# Shaping a nanobody against a stage 0 sporulation protein A homolog

The target is a stage 0 sporulation protein A homolog from Bacillota.

Target sequence: MNINEMTVLICDDSMFARKKLSMSISGFGVKAVYEAADGEEAVSKYKEFKPDVVFMDIIMPKVTGIEALKQIIAEDPDAKVIMASSVGTQSHLKDALKSGAVDFLQKPIADNDALNVLENVAKGVL

Starting nanobody, numbered sequentially rather than by an antibody scheme: QVQLQESGGGLVQPGGSLRLSCAASGTTFFLFLMGWYRQAPGKERELVASITFNGRTGYAESVEGRFTISRDNVKNTLYLQMNSLKPEDTAMYYCRDFYTKSWGQGTQVTVSS

Structure prediction before any mutation:
Amino acid sequence: MNINEMTVLICDDSMFARKKLSMSISGFGVKAVYEAADGEEAVSKYKEFKPDVVFMDIIMPKVTGIEALKQIIAEDPDAKVIMASSVGTQSHLKDALKSGAVDFLQKPIADNDALNVLENVAKGVL
Amino acid sequence: QVQLQESGGGLVQPGGSLRLSCAASGTTFFLFLMGWYRQAPGKERELVASITFNGRTGYAESVEGRFTISRDNVKNTLYLQMNSLKPEDTAMYYCRDFYTKSWGQGTQVTVSS
């Protein structure tokens, strides 16, 4: 697929961080960007929109990012979830790894890292 | 840090097979997504196969159906089974850990008669 056919979900309880990443990803020319401010909304929007890629913050209210990841993978084993955190503790990394995250990125997510993920998914190599 | 060491390259005839290995050592509890890249002379390095910790794979169109990526999470070893090799598969092959952005030294694969 091409990047202009892709849909992306961004899940972060920080409005500033969420909007900044959303602007960057929209600037790459994707079809649509969806947003979630907590883990409950993240799961709901995944079910509704089935995005090609999810960027998921670990620390969010109501449902945590790790719990949202688990629920999304249980519903869709092929979900491509990239976890994000300002701090990557060994505990967080092990939980994300065992729960089926594709990768784990430190925040702030660099534009090049985000673009590389999208390009590789579009090419079918991710 | 993660150290990556590739092996298994060599000279093979067209239609032949090779199996590449990549041994990971050091801090290996961060091995989420791993991949094989290749770089032919005068070309940019390209991702040809990827695999997640839980075994989901992706392939470049040019190698799909011929190459199989796999991993052993106990030994922390990544593999690339390459079948039906073609001259255009001639390249230096690199193992990559995406999380640490680490590369191996590479192993040469040459496909010629």

All structures and outcomes here are computed predictions, plausible but untested by experiment.

## CDR2 and its CDR1 neighbor

The first variant carries Y59→R in the binder's CDR2, where Y59 makes a backbone-to-backbone hydrogen bond with target G124. Y59→R probably makes little difference to predicted binding. Arginine keeps the bond, which does not directly involve the side chain. The starting sequence remains the working design.

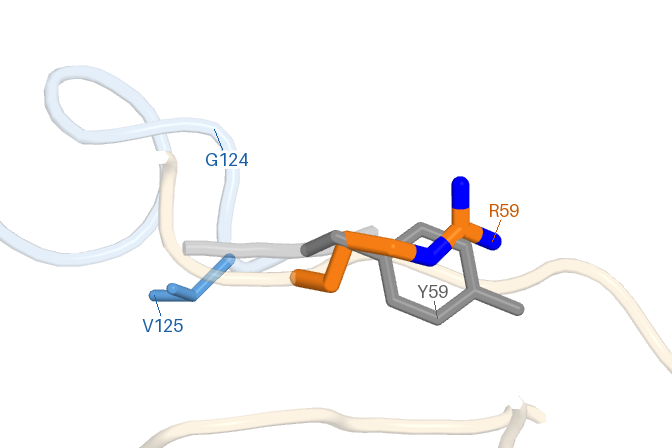
Y59→R near target G124 and V125, with the old side chain gray, the new one orange and target residues blue. Dashes in these pictures mark polar contacts in a single prediction; the discussion ignores those that don't recur across predictions.

Next, L33→P in CDR1 is paired with N54→T in CDR2. L33 rests against target V102 and L126, while N54 grazes target L97 through G100. The predicted binding verdict: improved, and this becomes the working design.

P33 contacts target L97 and V102, T54 stays peripheral, and the binder shifts. Binder F32 trades target L93 for K94, framework L47 gains target L126, and binder F53 leaves target L97. Binder Y99 gives up target F104 and hydrogen-bonds to Q90. Proline may stiffen the loop in a useful shape, but neither mutation can be credited alone.

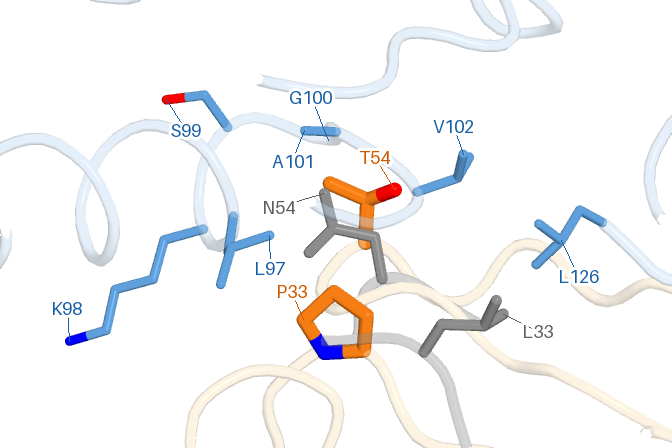
L33→P and N54→T beside target L97 through V102 and L126.

Y59→G removes the side chain from the residue bonded to target G124. Given this mutation, the binder is expected to bind far worse, and the model cannot place it reliably. Glycine's flexibility may unsettle the backbone that makes the bond, so Y59 stays.

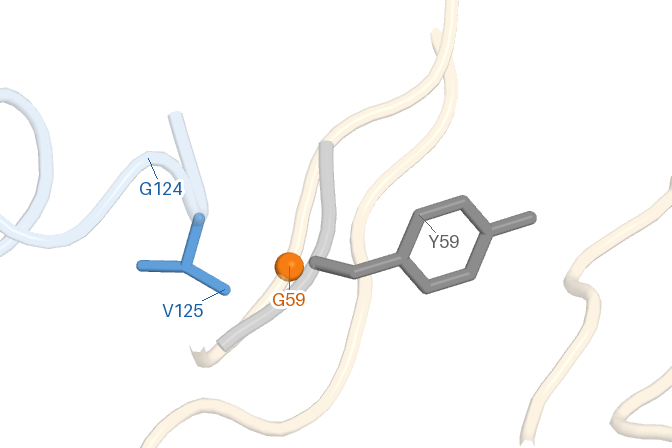
Y59→G, overlaid on the earlier pose, near target G124 and V125.

## Along the target helix around L97

Y99→D alters a CDR3 tyrosine that hydrogen-bonds to target Q90 and lies against L93, K94 and L97. Here's the takeaway: predicted binding deteriorates sharply, so Y99 is retained. No convincing complex emerges, plausibly because a short, charged aspartate is a poor cover for leucines.

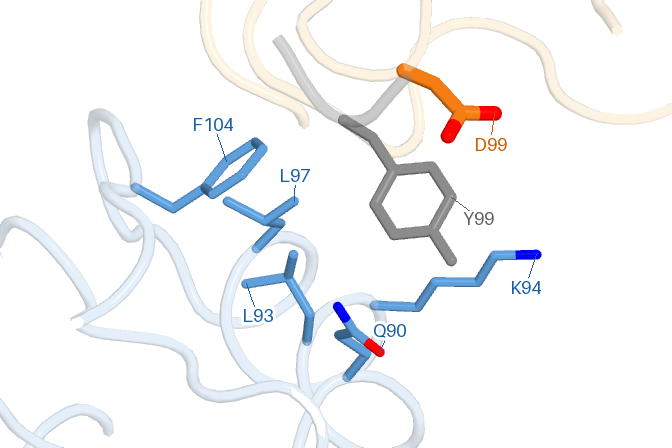
Y99→D among target Q90, L93, K94, L97 and F104.

F53→M replaces a CDR2 ring that leans on target K98. Carrying it, the binder is predicted to bind like the working design, which stays unchanged. Methionine also meets K98, and its flexible, nonpolar chain may suit the lysine's hydrocarbon stem about equally well.

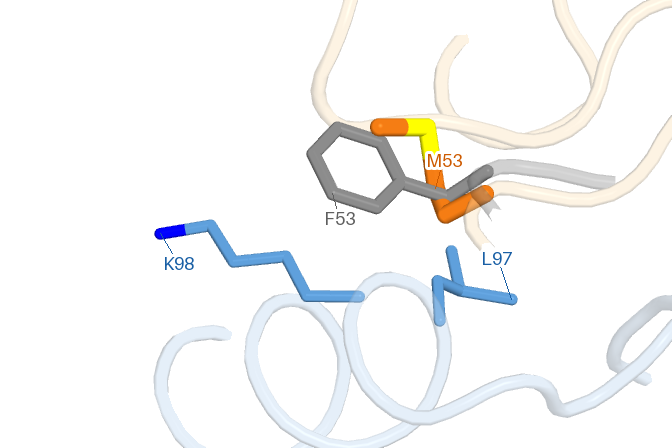
F53→M beside target L97 and K98.

F32→G and T52→S come together. Binder F32 lies against target K94, L97 and K98, and binder T52 against target V102. Modelled binding after the pair: greatly reduced, and both are set aside. The binder finds no dependable position. Each mutation removes nonpolar surface, so either or both could be responsible.

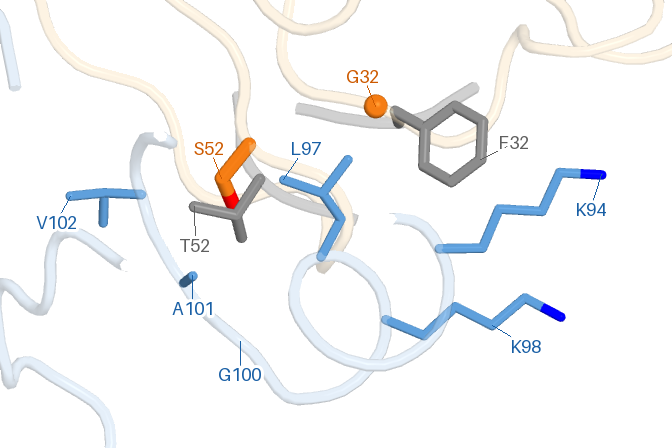
F32→G and T52→S with target K94, L97, K98 and V102.

Y99→P exchanges the tyrosine spanning target Q90, L93, K94 and L97 for proline. This is predicted to impair binding severely, and it is dropped. The model offers no trustworthy arrangement; proline lacks the tyrosine's reach and may also distort CDR3.

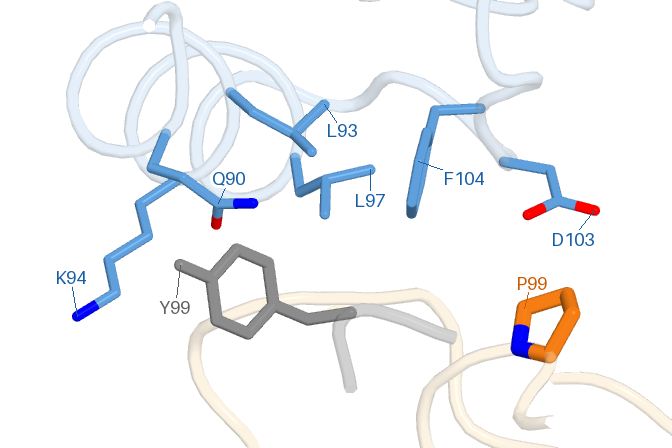
Y99→P, overlaid on the earlier pose, near target Q90, L93, K94 and L97.

## The target's C-terminal loop and the helix face

Y59→W puts a larger ring on the residue whose backbone pairs with target G124. The computed binding verdict: worsened, so tyrosine stays. The backbone bond survives, and the contacts do not explain the decline.

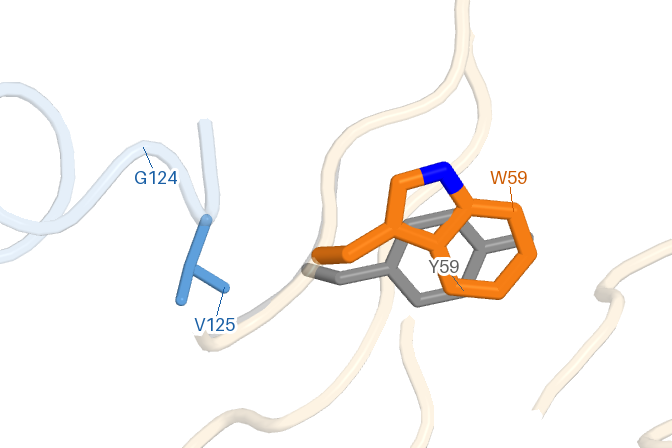
Y59→W next to target G124 and V125.

Another variant combines F53→Y, at the contact with target K98, and Y99→L, at the contact with target Q90, L93, K94 and L97. Given both, the binder is expected to bind much as before, and the pair is not adopted. Y53 still meets K98, while L99 keeps the packing along the helix but loses the Q90 hydrogen bond. The mutations could each be neutral, or their effects could cancel.

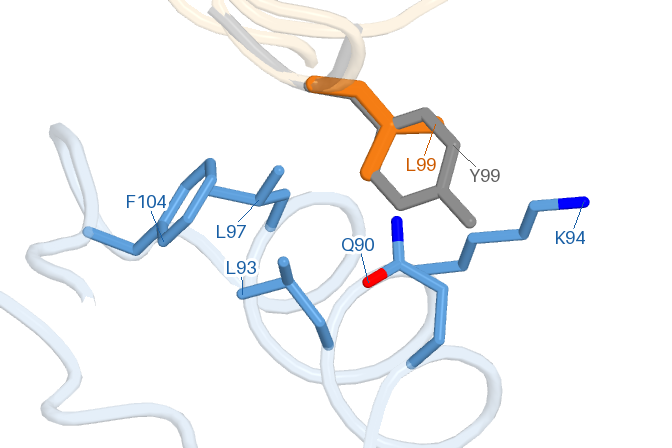
Y99→L facing target Q90, L93, K94 and L97.

F53→D swaps the ring resting on target K98 for an acid. The takeaway is that predicted binding deteriorates, and the mutation is discarded. Aspartate touches K98 without forming a salt bridge, and binder Y99 loses its hydrogen bond to target Q90. This lysine seems more useful as a packing surface than as a charge partner.

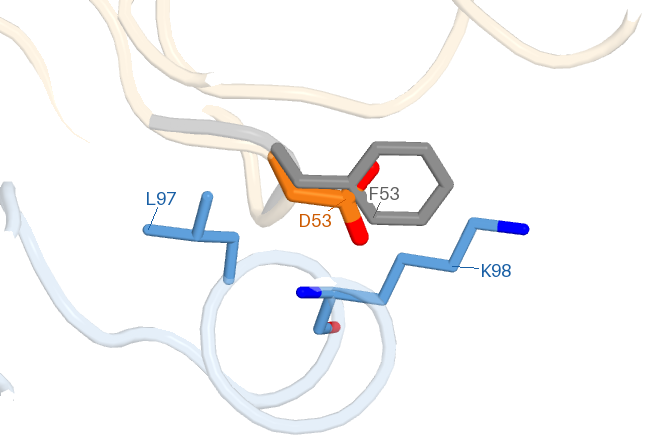
F53→D alongside target L97 and K98.

## The target's D78 loop and D103 strand

R56→L changes a CDR2 arginine that only brushes target P77, D78, A79 and G100. With leucine there, the binder is expected to bind far worse than the working design, so R56 remains. No reliable placement is found. Such light contacts hardly explain the loss, though a long, positive side chain may suit the acidic D78 and nearby backbone oxygens.

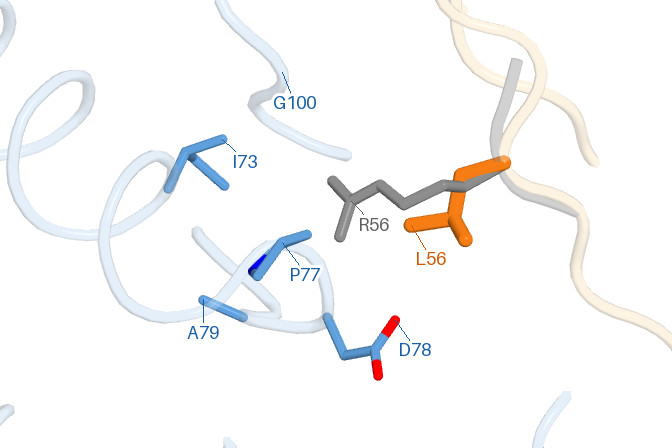
R56→L, overlaid on the earlier pose, near target P77, D78, A79 and G100.

Y59→F and F98→Y remove a hydroxyl from CDR2 and add one to CDR3. Binder Y59 bonds to the backbone of target G124, and binder F98 sits against target D103. Predicted binding after the pair: much reduced, and neither is kept. The modelled complex becomes uncertain, leaving open which hydroxyl change matters.

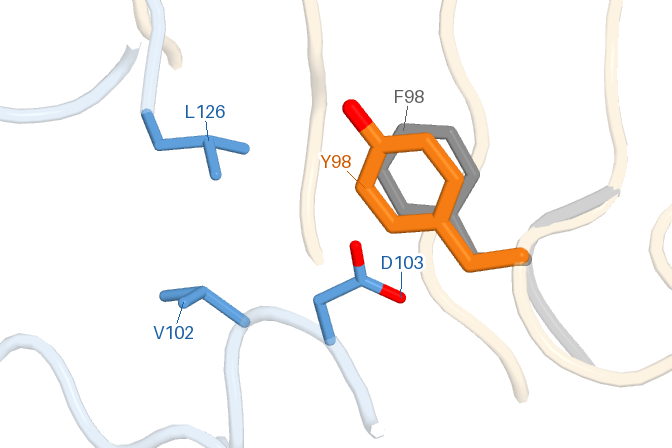
F98→Y, overlaid on the earlier pose, near target V102, D103 and L126.

K101→Y replaces a CDR3 lysine that forms a salt bridge with target D103, and both touches target F104 and hydrogen-bonds to its backbone. The mutation is predicted to weaken binding greatly, so K101 stays. The binder has no well-defined position, perhaps because tyrosine cannot supply the charge that pairs with D103.

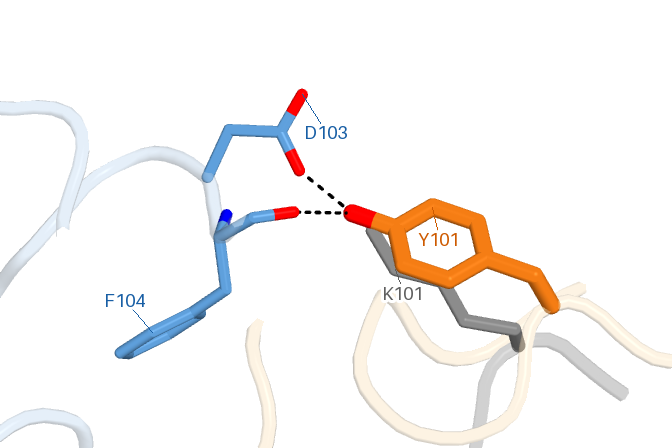
K101→Y opposite target D103 and F104.

## Around target L97 and K98

F53→Y now appears alone, adding a hydroxyl to the ring against target K98. The predicted verdict on binding: improved, and Y53 joins the working design. It contacts the same lysine, so the reason is unclear, though a polar tip may suit this charged surface. The result suggests that Y99→L offset a gain in the earlier pairing.

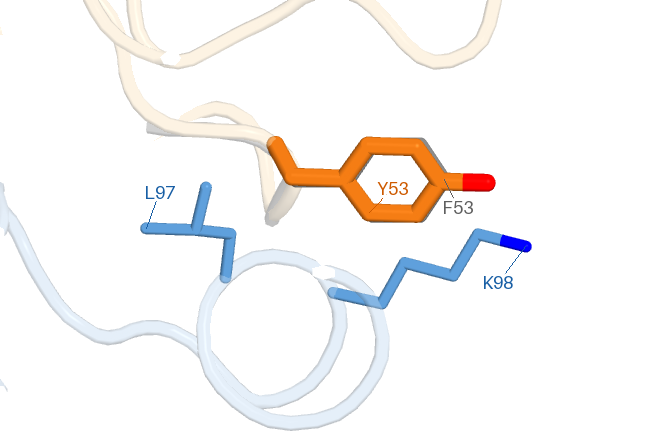
F53→Y beside target L97 and K98.

F32→G removes a CDR1 ring that, in the current working design, only skims target L97. Given this mutation, the binder is predicted to bind better, and G32 is carried forward. Glycine also just skims L97, but binder F30 now settles against that leucine, possibly because the loop has more freedom.

The earlier variant containing F32→G differed in also carrying T52→S and in starting from a design where F32 was well engaged. Either difference could account for the contrast.

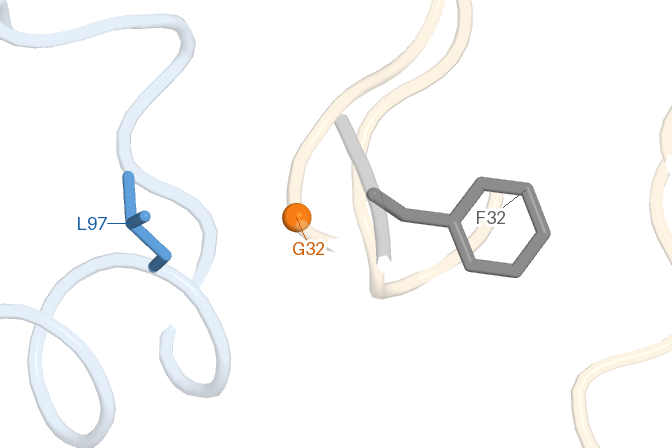
F32→G near target L97.

F30→G is next combined with Y99→F. Binder F30 covers target K94, L97 and K98, while binder Y99 bonds to target Q90 and lies along the same helix. Here's the takeaway: modelled binding falls steeply, and the pair is rejected. G30 has no lasting contact, and F99 keeps L93, K94 and L97 but loses Q90. The lost ring and the lost hydrogen bond may both contribute.

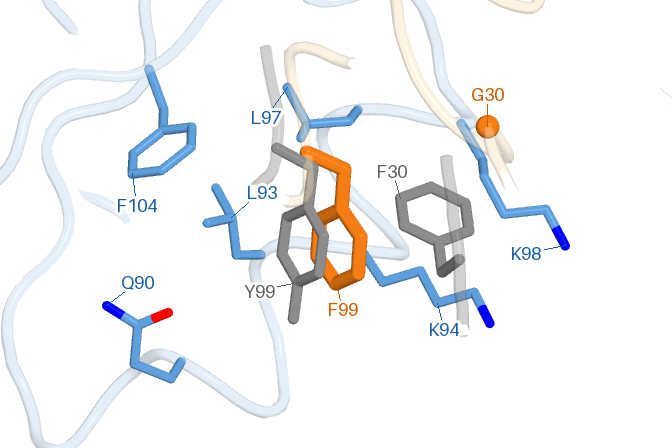
F30→G and Y99→F with target Q90, L93, K94, L97 and K98.

Y53→I puts a branched side chain in place of the ring on target K98. Carrying it, the binder is predicted to bind far worse than the working design, which keeps Y53. Isoleucine still reaches K98, but binder F30 loses target L97. Branching close to the backbone may fit poorly here.

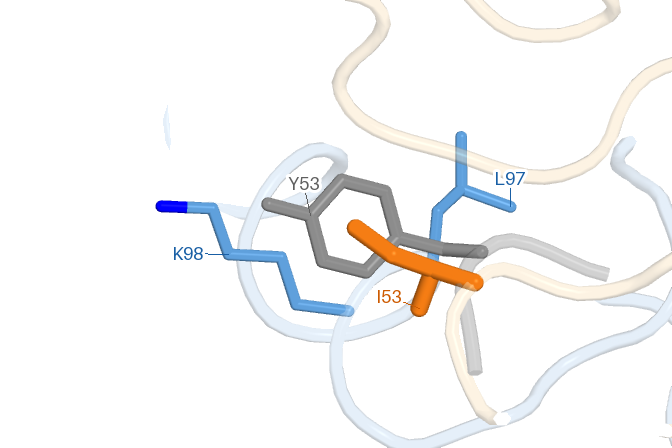
Y53→I next to target L97 and K98.

Y53→M offers an unbranched chain for the same contact with target K98. Predicted binding after Y53→M: about unchanged, so tyrosine remains. Binder F30 again loses target L97, but methionine touches both L97 and K98, which may compensate in a way isoleucine does not.

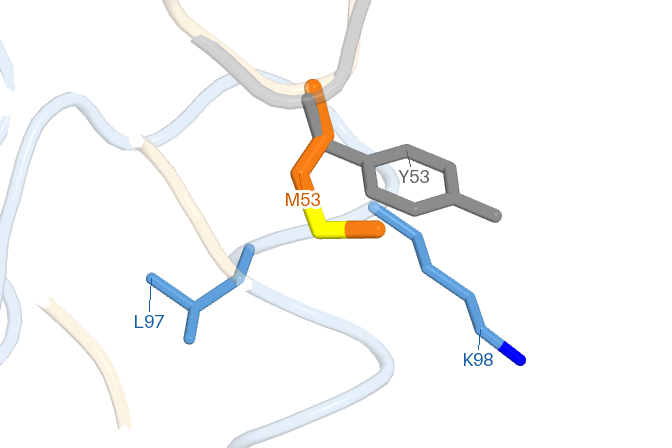
Y53→M alongside target L97 and K98.

## The backbone of target V125

S50→Y enlarges a CDR2 serine that hydrogen-bonds to the backbone of target V125. It is expected to impair binding heavily, and S50 is kept. The model settles on no credible complex, suggesting that a bulky ring cannot fit where serine approaches the target so closely.

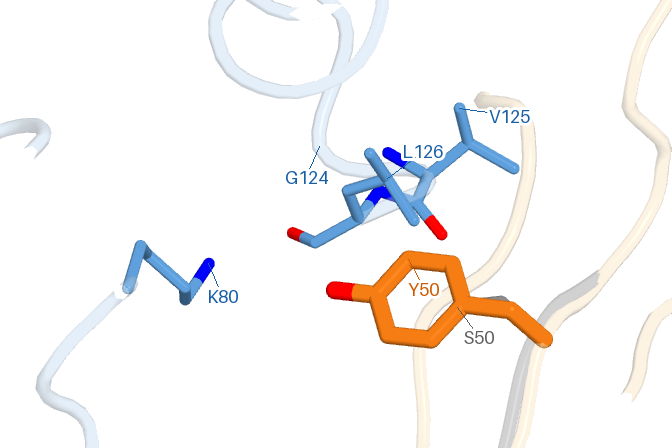
S50→Y, overlaid on the earlier pose, near target K80, G124, V125 and L126.

## The whole interface

The best design carries L33→P, N54→T, F53→Y and F32→G. It is predicted to bind far better than the starting nanobody, with a confidently modelled interface.

Final sequence: QVQLQESGGGLVQPGGSLRLSCAASGTTFFLGPMGWYRQAPGKERELVASITYTGRTGYAESVEGRFTISRDNVKNTLYLQMNSLKPEDTAMYYCRDFYTKSWGQGTQVTVSS

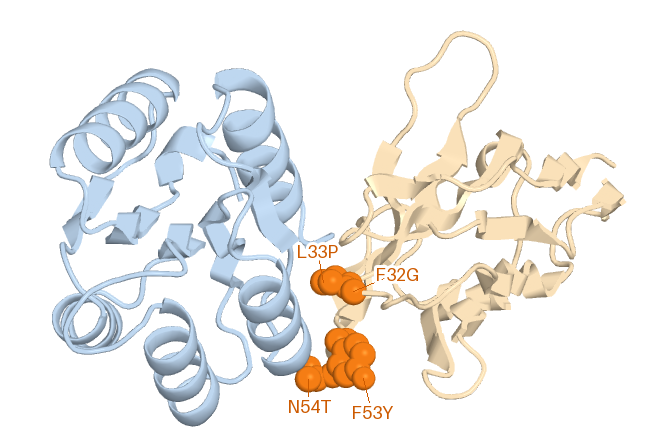
The final complex, with the target pale blue, the binder pale orange and side chains that differ from the start as orange spheres.

The predictions favor broad, largely nonpolar side chains along the target helix from Q90 to K98. Binder F30 and Y99 cover this face, with Y99 also hydrogen-bonding to Q90, while tyrosine or methionine at binder position 53 suits target K98. Binder P33 and T52 meet target V102, and glycine is favored at position 32 once its ring is scarcely engaged.

Around that patch, the model favors specific polar partners. Binder K101 supplies a positive charge for target D103, which binder F98 also touches, and binder R56 now hydrogen-bonds to the backbone of target P77 and A79. The binder's small S50 and the backbone of its Y59 hold target V125 and G124, with framework L47 against V125 and L126.

The predictions argue against aspartate or proline at binder position 99, aspartate or isoleucine at 53, glycine or tryptophan at 59, a bulky ring at 50, and trading the charges at 56 and 101 for leucine and tyrosine, respectively.